Changing a minibinder against RegA

The target is the photosynthetic apparatus regulatory protein RegA from Rhodobacter capsulatus.

Target sequence: MAEEEFAELGSDRSLLLVDDDNAFLTRLARAMEKRGFQTEIAETVSAGKAIVQNRAPAYAVIDLRLEDGNGLEVVEALRERRPEARIVVLTGYGAIATAVAAVKMGATDYLSKPADANDITNALLAKGEALPPPPENPMSADRVRWEHIQRVYELCDRNVSETARRLNMHRRTLQRILAKRSPR

Starting binder sequence: SLWEEYFALWSELFELVDEFNRLFREYKRSGRKGYYRRLMRAVVYKFMSVEDRILEVEREIRRARRQ

Structure prediction before any mutation:
């Protein structure tokens, strides 16, 4: 096994990983340690906040959906204690709009799950980029509507006729929507 | 029914989107940044709670379709 050196890592290589999926946490922690990080894991909001209060890490990867609450509490606690911390938020399929809001409230960036260690490392180490100016409507109604339609489609086993009936829309309208890329 | 609950939850999500965006406009205009950030955080928490219920209802719908 060859260990990669990350010249971009600062002297503080501490990395907090917060996710309620222990199998994922274990695999990610090992992969990130091979990349030079010194990992600490938490499976809950409470545990994550306790680690932050004890010693605020330089880096964090935080899942927004946790069994005991919202990972934004850990994001905010870390940003408050360590303004320069690099924080990446992981989000599931239906939480993209929430992740955008989280970026504006303390996170450095977000990634959709599944995300591998390369994607996470790249997001954690992205340098010098200012976050873009916040849009006028940071939660996109079009994006949430698009996600709604996609999820009904999957619930109907990708049956266009059934999906159109459940959404009370014309089949041709639904087909046009399904052919588009997700709106921003 | 499960489907009726499902669509009602999505309607609640759309209302929360509108509320969040309204609060964000107030946040930008106001000198009370901390106050509006707290309100926006509460809306995000509720949004995610509604999403969690949506996922639970989806699992129930899938289970019912397999039976």
């Amino acid at each position: 096994m060859a260990e990669e050196e990350f010249a971009e890592l600062g002297s503080d290589r501490s990395l907090l990983l917060v996710d309620d999926d222990n199998a994922f946490l274990t695999r990610l922690a090992r992969a990130m340690e091979k990349r030079g990080f010194q990992t600490e894991i938490a499976e809950t909001v409470s545990a994550g906040k306790a680690i932050v209060q004890n010693r605020a890490p330089a880096y964090a990867v935080i899942d927004l959906r946790l069994e005991d609450g919202n990972g934004l509490e850990v994001v905010e606690a870390l940003r408050e204690r360590r303004p320069e911390a690099r924080i990446v938020v992981l989000t599931g399929y239906g939480a993209i709009a929430t992740a955008v809001a989280a970026v504006k409230m303390g996170a450095t960036d977000y990634l959709s799950k599944p995300a591998d260690a390369n994607d996470i490392t790249n997001a954690l180490l992205a340098k010098g980029e200012a976050l873009p100016p916040p849009p006028e409507n940071p939660m996109s109604a079009d994006r949430v509507r698009w996600e709604h339609i996609q999820r009904v489609y999957e619930l109907c086993d990708r049956n266009v006729s059934e999906t159109a009936r459940r959404l009370n829309m014309h089949r041709r309208t639904l087909q046009r929507i399904l052919a588009k890329r997700s709106p921003r | 029914s499960l489907w009726e609950e499902y669509f009602a939850l999505w309607s609640e999500l759309f209302e929360l989107v509108d509320e969040f965006n309204r609060l964000f406009r107030e946040y930008k205009r106001s000198g009370r940044k901390g106050y509006y950030r707290r309100l926006m955080r509460a809306v995000v928490y509720k949004f995610m709670s509604v999403e969690d219920r949506i996922l639970e209802v989806e699992r129930e719908i899938r289970r019912a379709r397999r039976q």

All structures and binding outcomes here were computed, not measured.

1. The first mutant changed the binder's arginine 25 to threonine and arginine 65 to tyrosine. Arg25 had hydrogen-bonded to target Asn137, while binder Arg65 formed salt bridges with target Asp157 and Glu162. The pair was predicted to be affinity-neutral, so the starting design remained the parent, the best design so far. Both new residues only grazed the target, suggesting that the original polar contacts were dispensable.

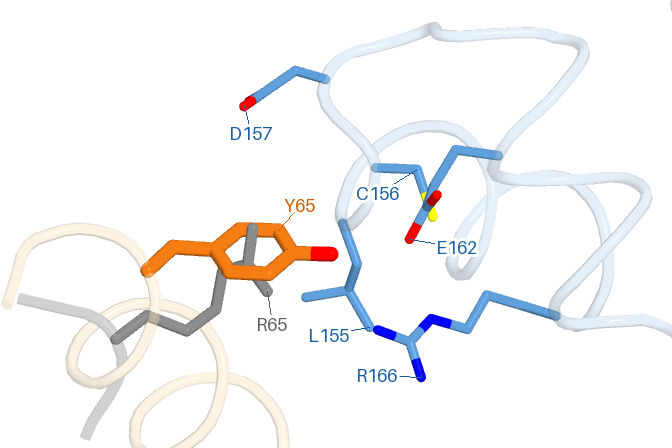
Binder arginine 65 to tyrosine near target Asp157, Glu162 and Arg166, with the old side chain gray, the new one orange and target residues blue. These views use one predicted model apiece and draw its polar contacts as dashes; the text follows the consensus of the predictions, so the two can differ.

2. Next came asparagine 21 to tyrosine, phenylalanine 47 to isoleucine and aspartate 52 to tyrosine. Asn21 had touched target Asn137 and Met139, Phe47 lay against target Thr98 and Met139, and Asp52 paired with target Arg65. The computed verdict was beneficial, and this mutant became the parent. Tyr21 met target Asn137, Ile47 met target Ala97 and Thr98, and Tyr52 had no lasting partner. Binder Glu51 gained hydrogen bonds to the backbone of target Ile96 and Ala97, perhaps because a smaller residue 47 let it approach.

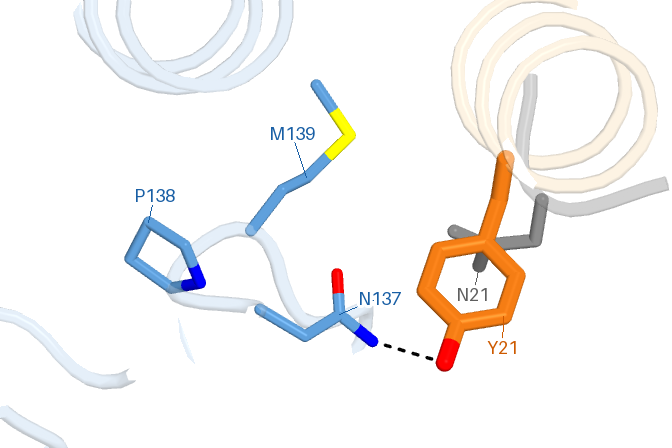
Binder asparagine 21 to tyrosine, beside target Asn137, Pro138 and Met139.

3. This mutant combined glutamate 15 to alanine, phenylalanine 24 to tyrosine and arginine 37 to methionine. Glu15 had no steady contact, Phe24 touched target Lys104, and Arg37 formed a salt bridge with target Glu76. Put simply, the binder was predicted to stick about as before, and the parent stayed. Tyr24 kept the lysine contact, while Met37 lay against target Glu76 and Met105, possibly making up in packing what it lost in charge pairing.

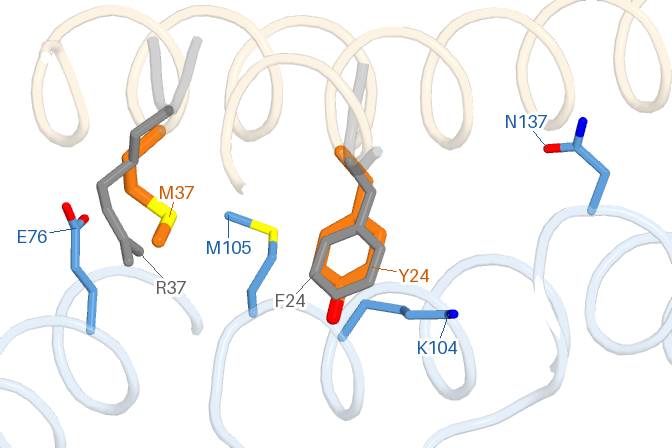
Binder arginine 37 to methionine and phenylalanine 24 to tyrosine, with target Glu76, Lys104 and Met105.

4. Phenylalanine 24 to tyrosine returned, with isoleucine 47 to methionine and tyrosine 52 to aspartate. Phe24 had touched target Lys104, Ile47 touched target Ala97 and Thr98, and Tyr52 lacked a partner. The prediction was slightly affinity-enhancing, and all three changes were carried forward. Tyr24 stayed against target Lys104, Met47 touched target Ala97, and Asp52 restored the salt bridge to target Arg65. That bridge is a plausible contributor, though it was not tested alone.

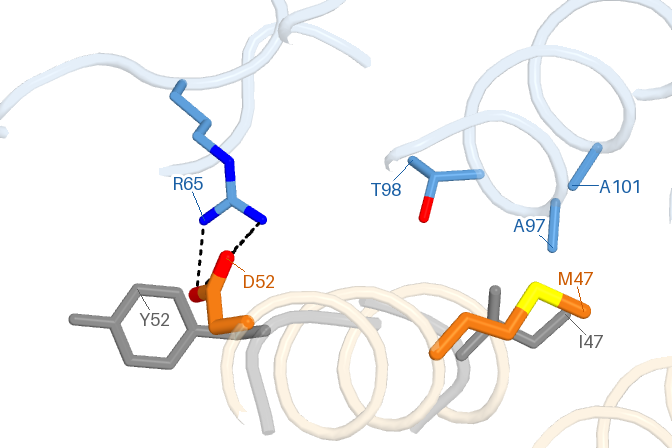
Binder isoleucine 47 to methionine and tyrosine 52 to aspartate, with target Arg65, Ala97 and Thr98.

5. Methionine 47 to tyrosine and aspartate 52 to glutamine replaced the residues touching target Ala97 and Arg65, respectively. The modelled verdict was strongly detrimental. Tyr47 reached target Ala97, Thr98 and Met139, and Gln52 made a hydrogen bond in place of the salt bridge. Since an earlier parent had managed without that bridge, crowding by the tyrosine ring seems the likelier cause.

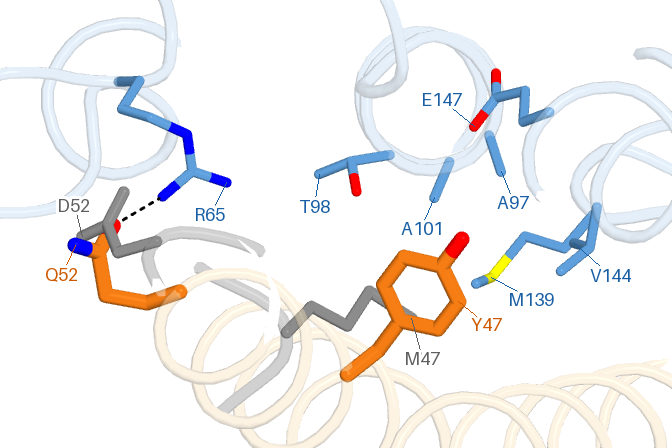
Binder methionine 47 to tyrosine and aspartate 52 to glutamine, with target Arg65, Ala97, Thr98 and Met139.

6. Tyrosine 21 to asparagine came with arginine 29 to glutamate. Tyr21 had touched target Lys104 and Pro138 and hydrogen-bonded to target Ser140, whereas Arg29 had no regular partner. In short, the mutant was expected to hold about as tightly as the parent, which was kept. Asn21 hydrogen-bonded to target Lys104 and Glu29 stayed free, suggesting that a small polar residue could also serve at 21.

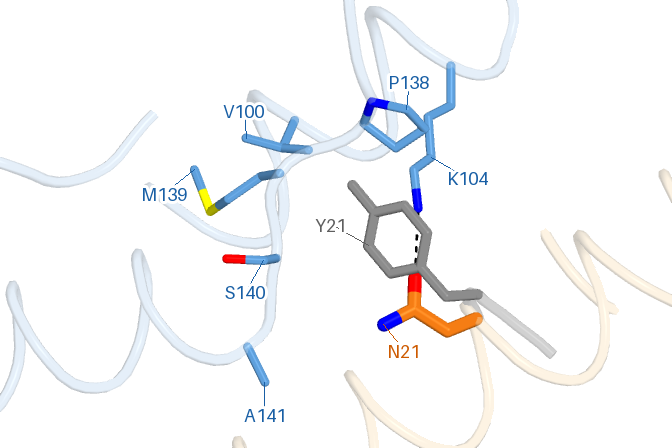
Binder tyrosine 21 to asparagine, near target Lys104, Pro138 and Ser140.

7. The next changes were tryptophan 3 to aspartate, phenylalanine 20 to tryptophan and valine 44 to asparagine. Trp3 had covered target Val152, Leu155, Cys156 and Arg166, Phe20 touched target Ala101, Lys104 and Met105, and Val44 met target Leu72. The set was predicted to be sharply affinity-reducing. The binder shifted, putting Trp20 against target Asn137 and Pro138 and leaving Asn44 hardly in contact. Asp3 paired with target Arg166, probably a poor exchange for the lost hydrophobic packing.

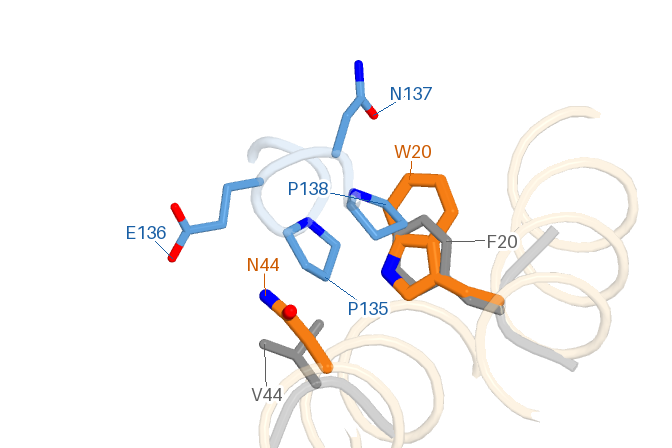
Binder phenylalanine 20 to tryptophan and valine 44 to asparagine near target Pro135 through Pro138, with the old binder overlaid on the new pose.

8. This mutant carried tryptophan 3 to glutamine, tyrosine 45 to lysine and methionine 48 to glutamate. Trp3 had covered the patch around target Val152, Tyr45 touched target Asn70, and Met48 lay against target Arg65 and Thr98. The computed verdict was detrimental. Gln3 hydrogen-bonded to target Arg166, Lys45 lost contact, and Glu48 made a salt bridge to target Arg65 and a hydrogen bond to target Asn70. Polar groups must shed water to bind, and the new bonds may not have repaid that cost.

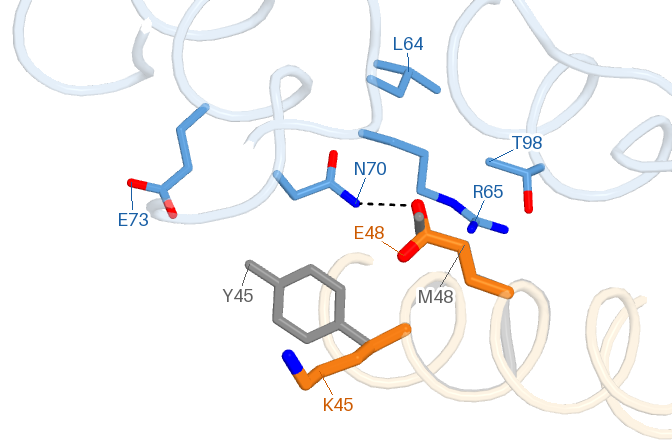
Binder methionine 48 to glutamate and tyrosine 45 to lysine, with target Arg65, Asn70 and Thr98.

9. Methionine 48 to tryptophan was paired with arginine 65 to tryptophan. Met48 had touched target Thr98 and made a backbone hydrogen bond with target Arg65, while the binder's own Arg65 bridged to target Asp157 and Glu162. Put simply, the binder was predicted to stick less tightly. Trp48 spread onto target Leu64 and Asn70 but lost the hydrogen bond, and Trp65 touched the acidic pair without salt bridges. Position 65 had already tolerated a ring, so bulk at 48 is the stronger suspect.

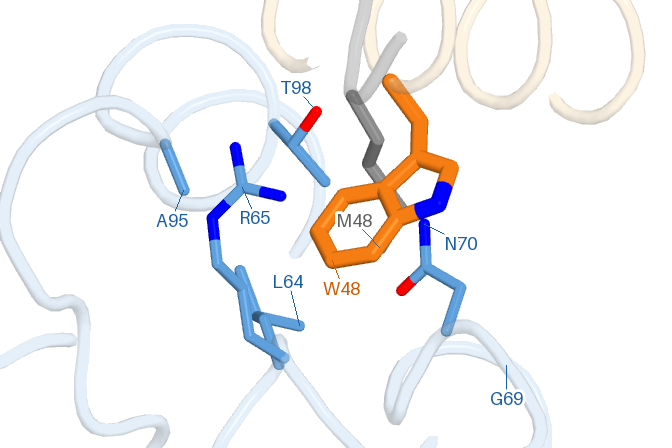
Binder methionine 48 to tryptophan, among target Leu64, Arg65, Asn70 and Thr98.

10. Next were phenylalanine 7 to methionine, tyrosine 21 to aspartate and arginine 65 to alanine. Phe7 had touched target His148, Val152, Arg166 and Leu167, Tyr21 sat by target Lys104 and Ser140, and binder Arg65 held its salt bridges. The prediction was affinity-neutral, leaving the parent in place. Met7 retained target Val152 and Arg166, Asp21 formed a salt bridge with target Lys104, and Ala65 lost contact. Binder Arg65 may have contributed little because it also sat near the like charge of target Arg166.

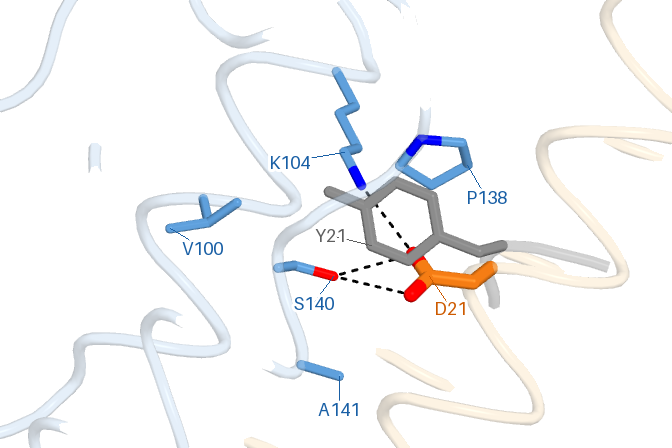
Binder tyrosine 21 to aspartate, near target Lys104, Pro138 and Ser140.

11. This mutant combined valine 17 to isoleucine, arginine 37 to asparagine and methionine 48 to glutamine. Val17 had touched target Ala141 and Val144, Arg37 paired with target Glu76, and Met48 lay against target Arg65 and Thr98. The modelled verdict was detrimental. Ile17 met target Ala97, Met139 and Val144, and Asn37 hydrogen-bonded to target Glu76. Gln48 bonded to target Asn70 but let go of target Arg65, again hinting that methionine fitted this site better.

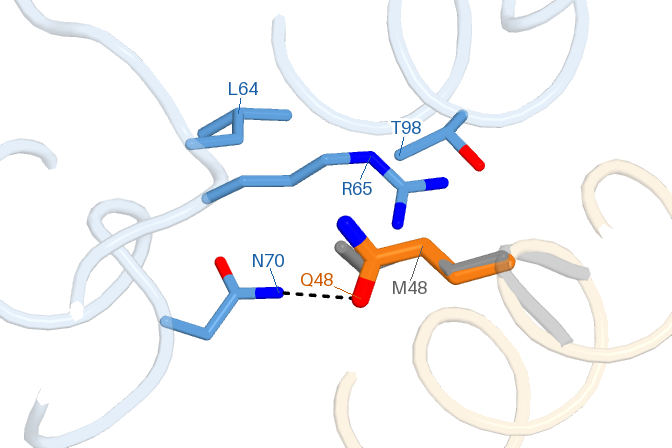
Binder methionine 48 to glutamine, with target Leu64, Arg65, Asn70 and Thr98.

12. Tryptophan 3 to aspartate reappeared, with phenylalanine 14 to tyrosine and tyrosine 24 to aspartate. Trp3 had covered the target's Val152 patch, Phe14 touched target Val144, Arg145 and His148, and Tyr24 met target Lys104. The combination was predicted to be strongly affinity-reducing. Tyr14 added a hydrogen bond to target His148, and Asp3 and Asp24 paired with target Arg166 and Lys104, respectively. However, binder Phe7 lost most of its packing, suggesting that this end of the helix loosened without the tryptophan.

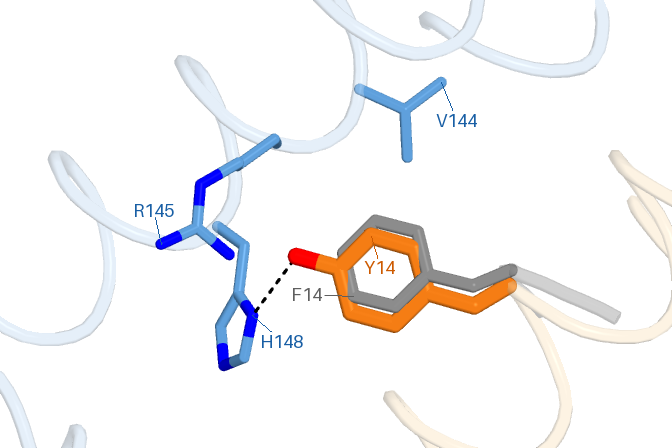
Binder phenylalanine 14 to tyrosine, beside target Val144, Arg145 and His148.

13. Tyrosine 27 to arginine came with leucine 55 to valine. Tyr27 had no lasting contact, and Leu55 rested on target Tyr93. In short, the binder was expected to stick slightly more tightly, and this mutant became the parent. Arg27 also lacked a partner, and Val55 still touched target Tyr93. Elsewhere, binder Arg41 gained contact with target Glu73 and binder Glu51 with target Ala97, but other contacts were lost, so the cause of the small gain is unclear.

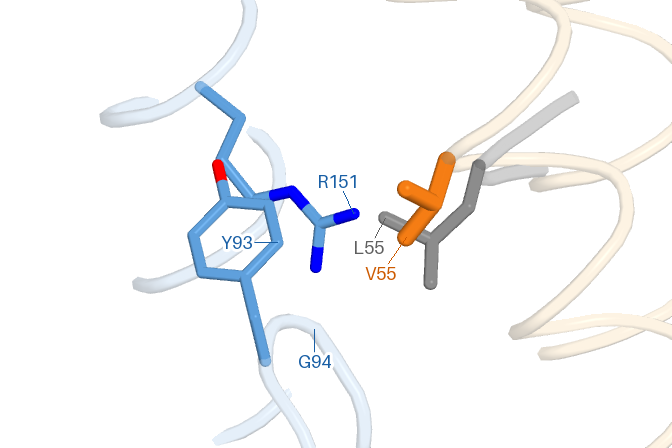
Binder leucine 55 to valine, near target Tyr93, Gly94 and Arg151.

14. The next pair was phenylalanine 14 to tryptophan and glutamate 51 to tyrosine. Phe14 had touched target Val144, Arg145 and His148, while Glu51 hydrogen-bonded to the backbone of target Ile96, Ala97 and Thr98. The computed verdict was severely detrimental. Trp14 lost target Arg145, and Tyr51 bonded to target Glu147 but held the backbone only at target Ala97. A carboxylate suits the exposed backbone NH groups at the start of a helix, so losing it probably hurt, although the larger ring at 14 may share the blame.

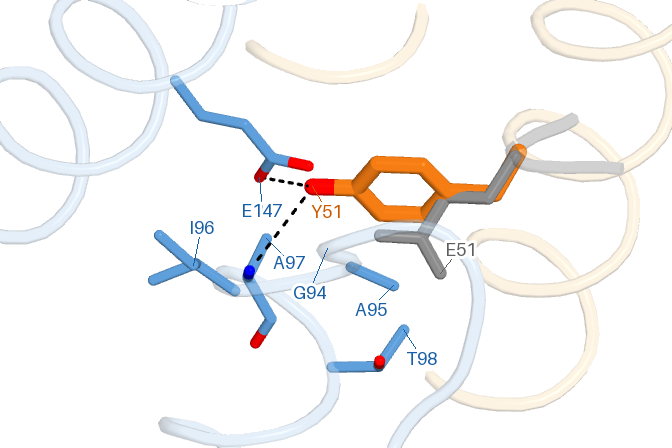
Binder glutamate 51 to tyrosine, with target Ile96, Ala97, Thr98 and Glu147.

15. This mutant carried alanine 8 to glutamate, serine 49 to aspartate and arginine 65 to alanine. Of these binder residues, only Arg65 had steady partners, including target Asp157 and Glu162. Put simply, the predicted grip was weaker. Asp49 formed a salt bridge with target Arg65, while Glu8 and Ala65 stayed free. Alanine at 65 had appeared in a neutral mutant, so the local contacts offer no clear explanation. The added net negative charge may have mattered.

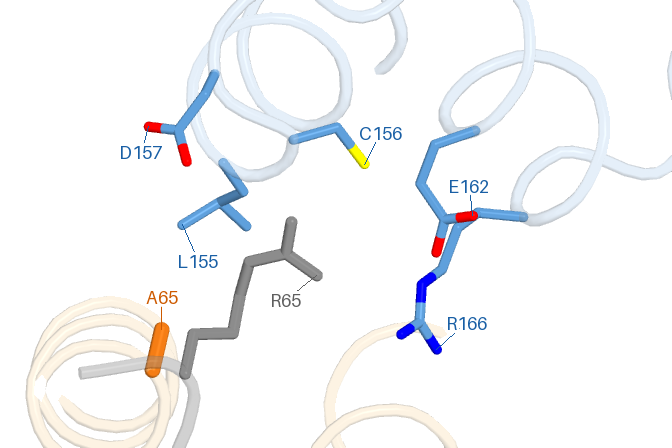
Binder arginine 65 to alanine, near target Asp157, Glu162 and Arg166.

16. Tryptophan 10 to asparagine joined arginine 37 to lysine and arginine 41 to asparagine. Trp10 had lain against target Glu147, His148 and Arg151, hydrogen-bonding to the histidine, and both binder arginines contacted target Glu76. The prediction was strongly affinity-reducing. Asn10 kept only the histidine, Lys37 made glancing contact, and Asn41 traded a salt bridge for a hydrogen bond. Because the bond to target His148 survived, the missing ring surface is a likely cause, alongside weaker charge pairing.

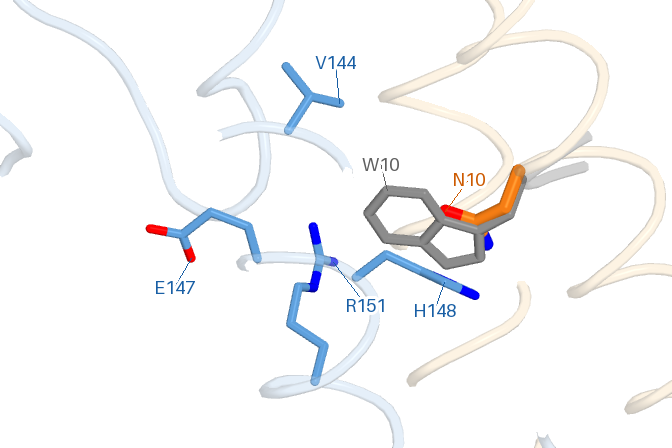
Binder tryptophan 10 to asparagine, with target Glu147, His148 and Arg151.

17. Next came tyrosine 24 to glutamate, methionine 40 to tyrosine and valine 55 to tryptophan. The old residues had touched target Lys104, Met105 and Tyr93, respectively. The modelled verdict was heavily detrimental. Glu24 lost the lysine despite its opposite charge, while Tyr40 and Trp55 kept the same partners. The larger rings may have nudged the binder out of place, since its contacts with target Ala97, Ser140 and Ala141 also changed.

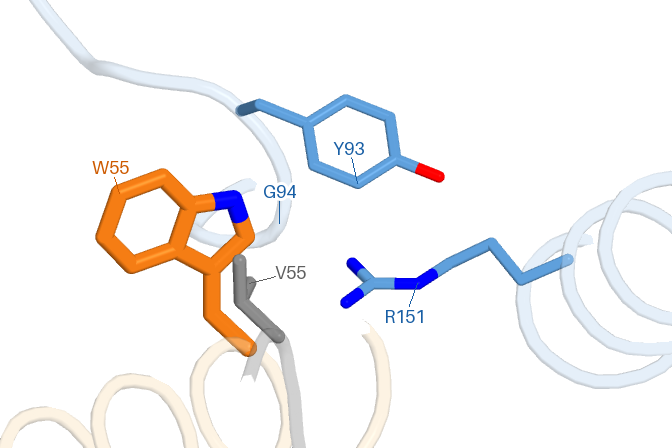
Binder valine 55 to tryptophan, near target Tyr93, Gly94 and Arg151.

18. This mutant combined tryptophan 10 to leucine, arginine 25 to lysine and methionine 47 to asparagine. Trp10 had spanned target Glu147, His148 and Arg151, Arg25 had no steady partner in this parent, and Met47 touched target Ala97. In plain terms, the binder was predicted to stick far less tightly. Leu10 touched only the histidine, without a hydrogen bond, Lys25 stayed free, and Asn47 merely brushed the target. Hydrophobicity alone may not suffice at 10, though the polar residue at 47 could also have contributed.

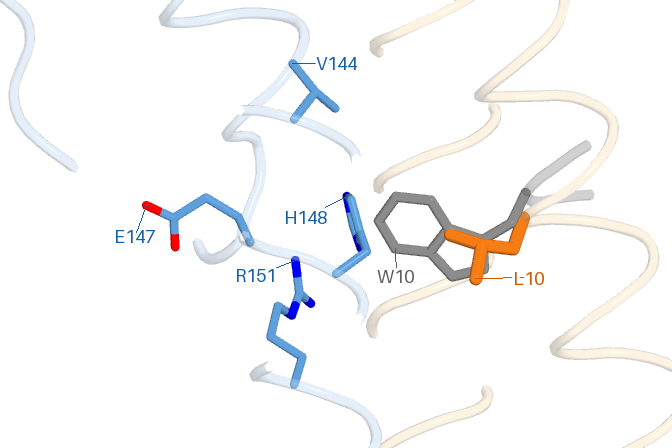
Binder tryptophan 10 to leucine, with target Glu147, His148 and Arg151.

19. Tryptophan 10 to aspartate was paired with methionine 48 to tryptophan. Trp10 had covered target Glu147, His148 and Arg151, and Met48 touched target Arg65 and Thr98. The pair was predicted to be sharply affinity-reducing. Asp10 held only the histidine, while Trp48 reached target Leu64 and Asn70 but lost target Thr98. Hydrogen bonds survived at both positions, which points toward poorer packing, perhaps compounded by placing an acid near target Glu147.

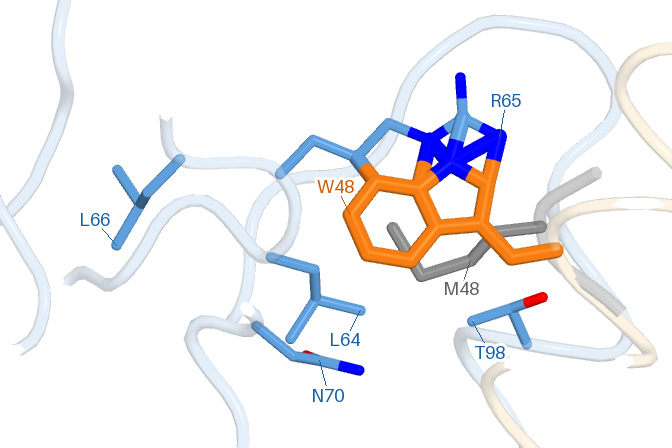
Binder methionine 48 to tryptophan, among target Leu64, Arg65, Asn70 and Thr98.

The best design overall was mutant 13, predicted to bind far better than the start and with a confidently modelled interface. It carried asparagine 21 to tyrosine, phenylalanine 24 to tyrosine, tyrosine 27 to arginine, phenylalanine 47 to methionine and leucine 55 to valine.

Final binder sequence: SLWEEYFALWSELFELVDEFYRLYRERKRSGRKGYYRRLMRAVVYKMMSVEDRIVEVEREIRRARRQ

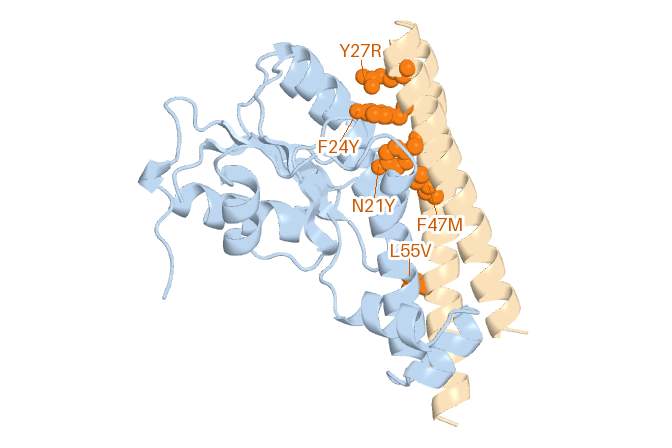
The final complex, with the target pale blue, the binder pale orange and side chains that differ from the start as orange spheres.

Because the changes came in groups, RegA's preferences at individual positions are inferences. On the binder's first helix, the predictions favor broad aromatic surfaces: Trp3 over target Val152 and Leu155, Trp10 across target Glu147, His148 and Arg151, and Phe14 beside target Val144. Phe20 and a ring at 24 extend that face to target Lys104.

On the second helix, they favor Glu51 against the backbone of target Ile96 through Thr98, and a flexible, nonpolar Met48 against target Arg65 and Thr98. Moderately sized hydrophobic residues suit 47 (methionine or isoleucine) and 55 (valine or leucine). Binder Asp52 and Arg41 supply salt bridges to target Arg65 and Glu76, while binder positions 21 and 65 appear more forgiving.

The predictions argue against smaller or polar replacements for Trp3 and Trp10, polar residues at 48, and bulky rings at 47, 48, 51 or 55. Above all, they favor preserving well-fitted packing, since new salt bridges and hydrogen bonds repeatedly failed to make up for its loss.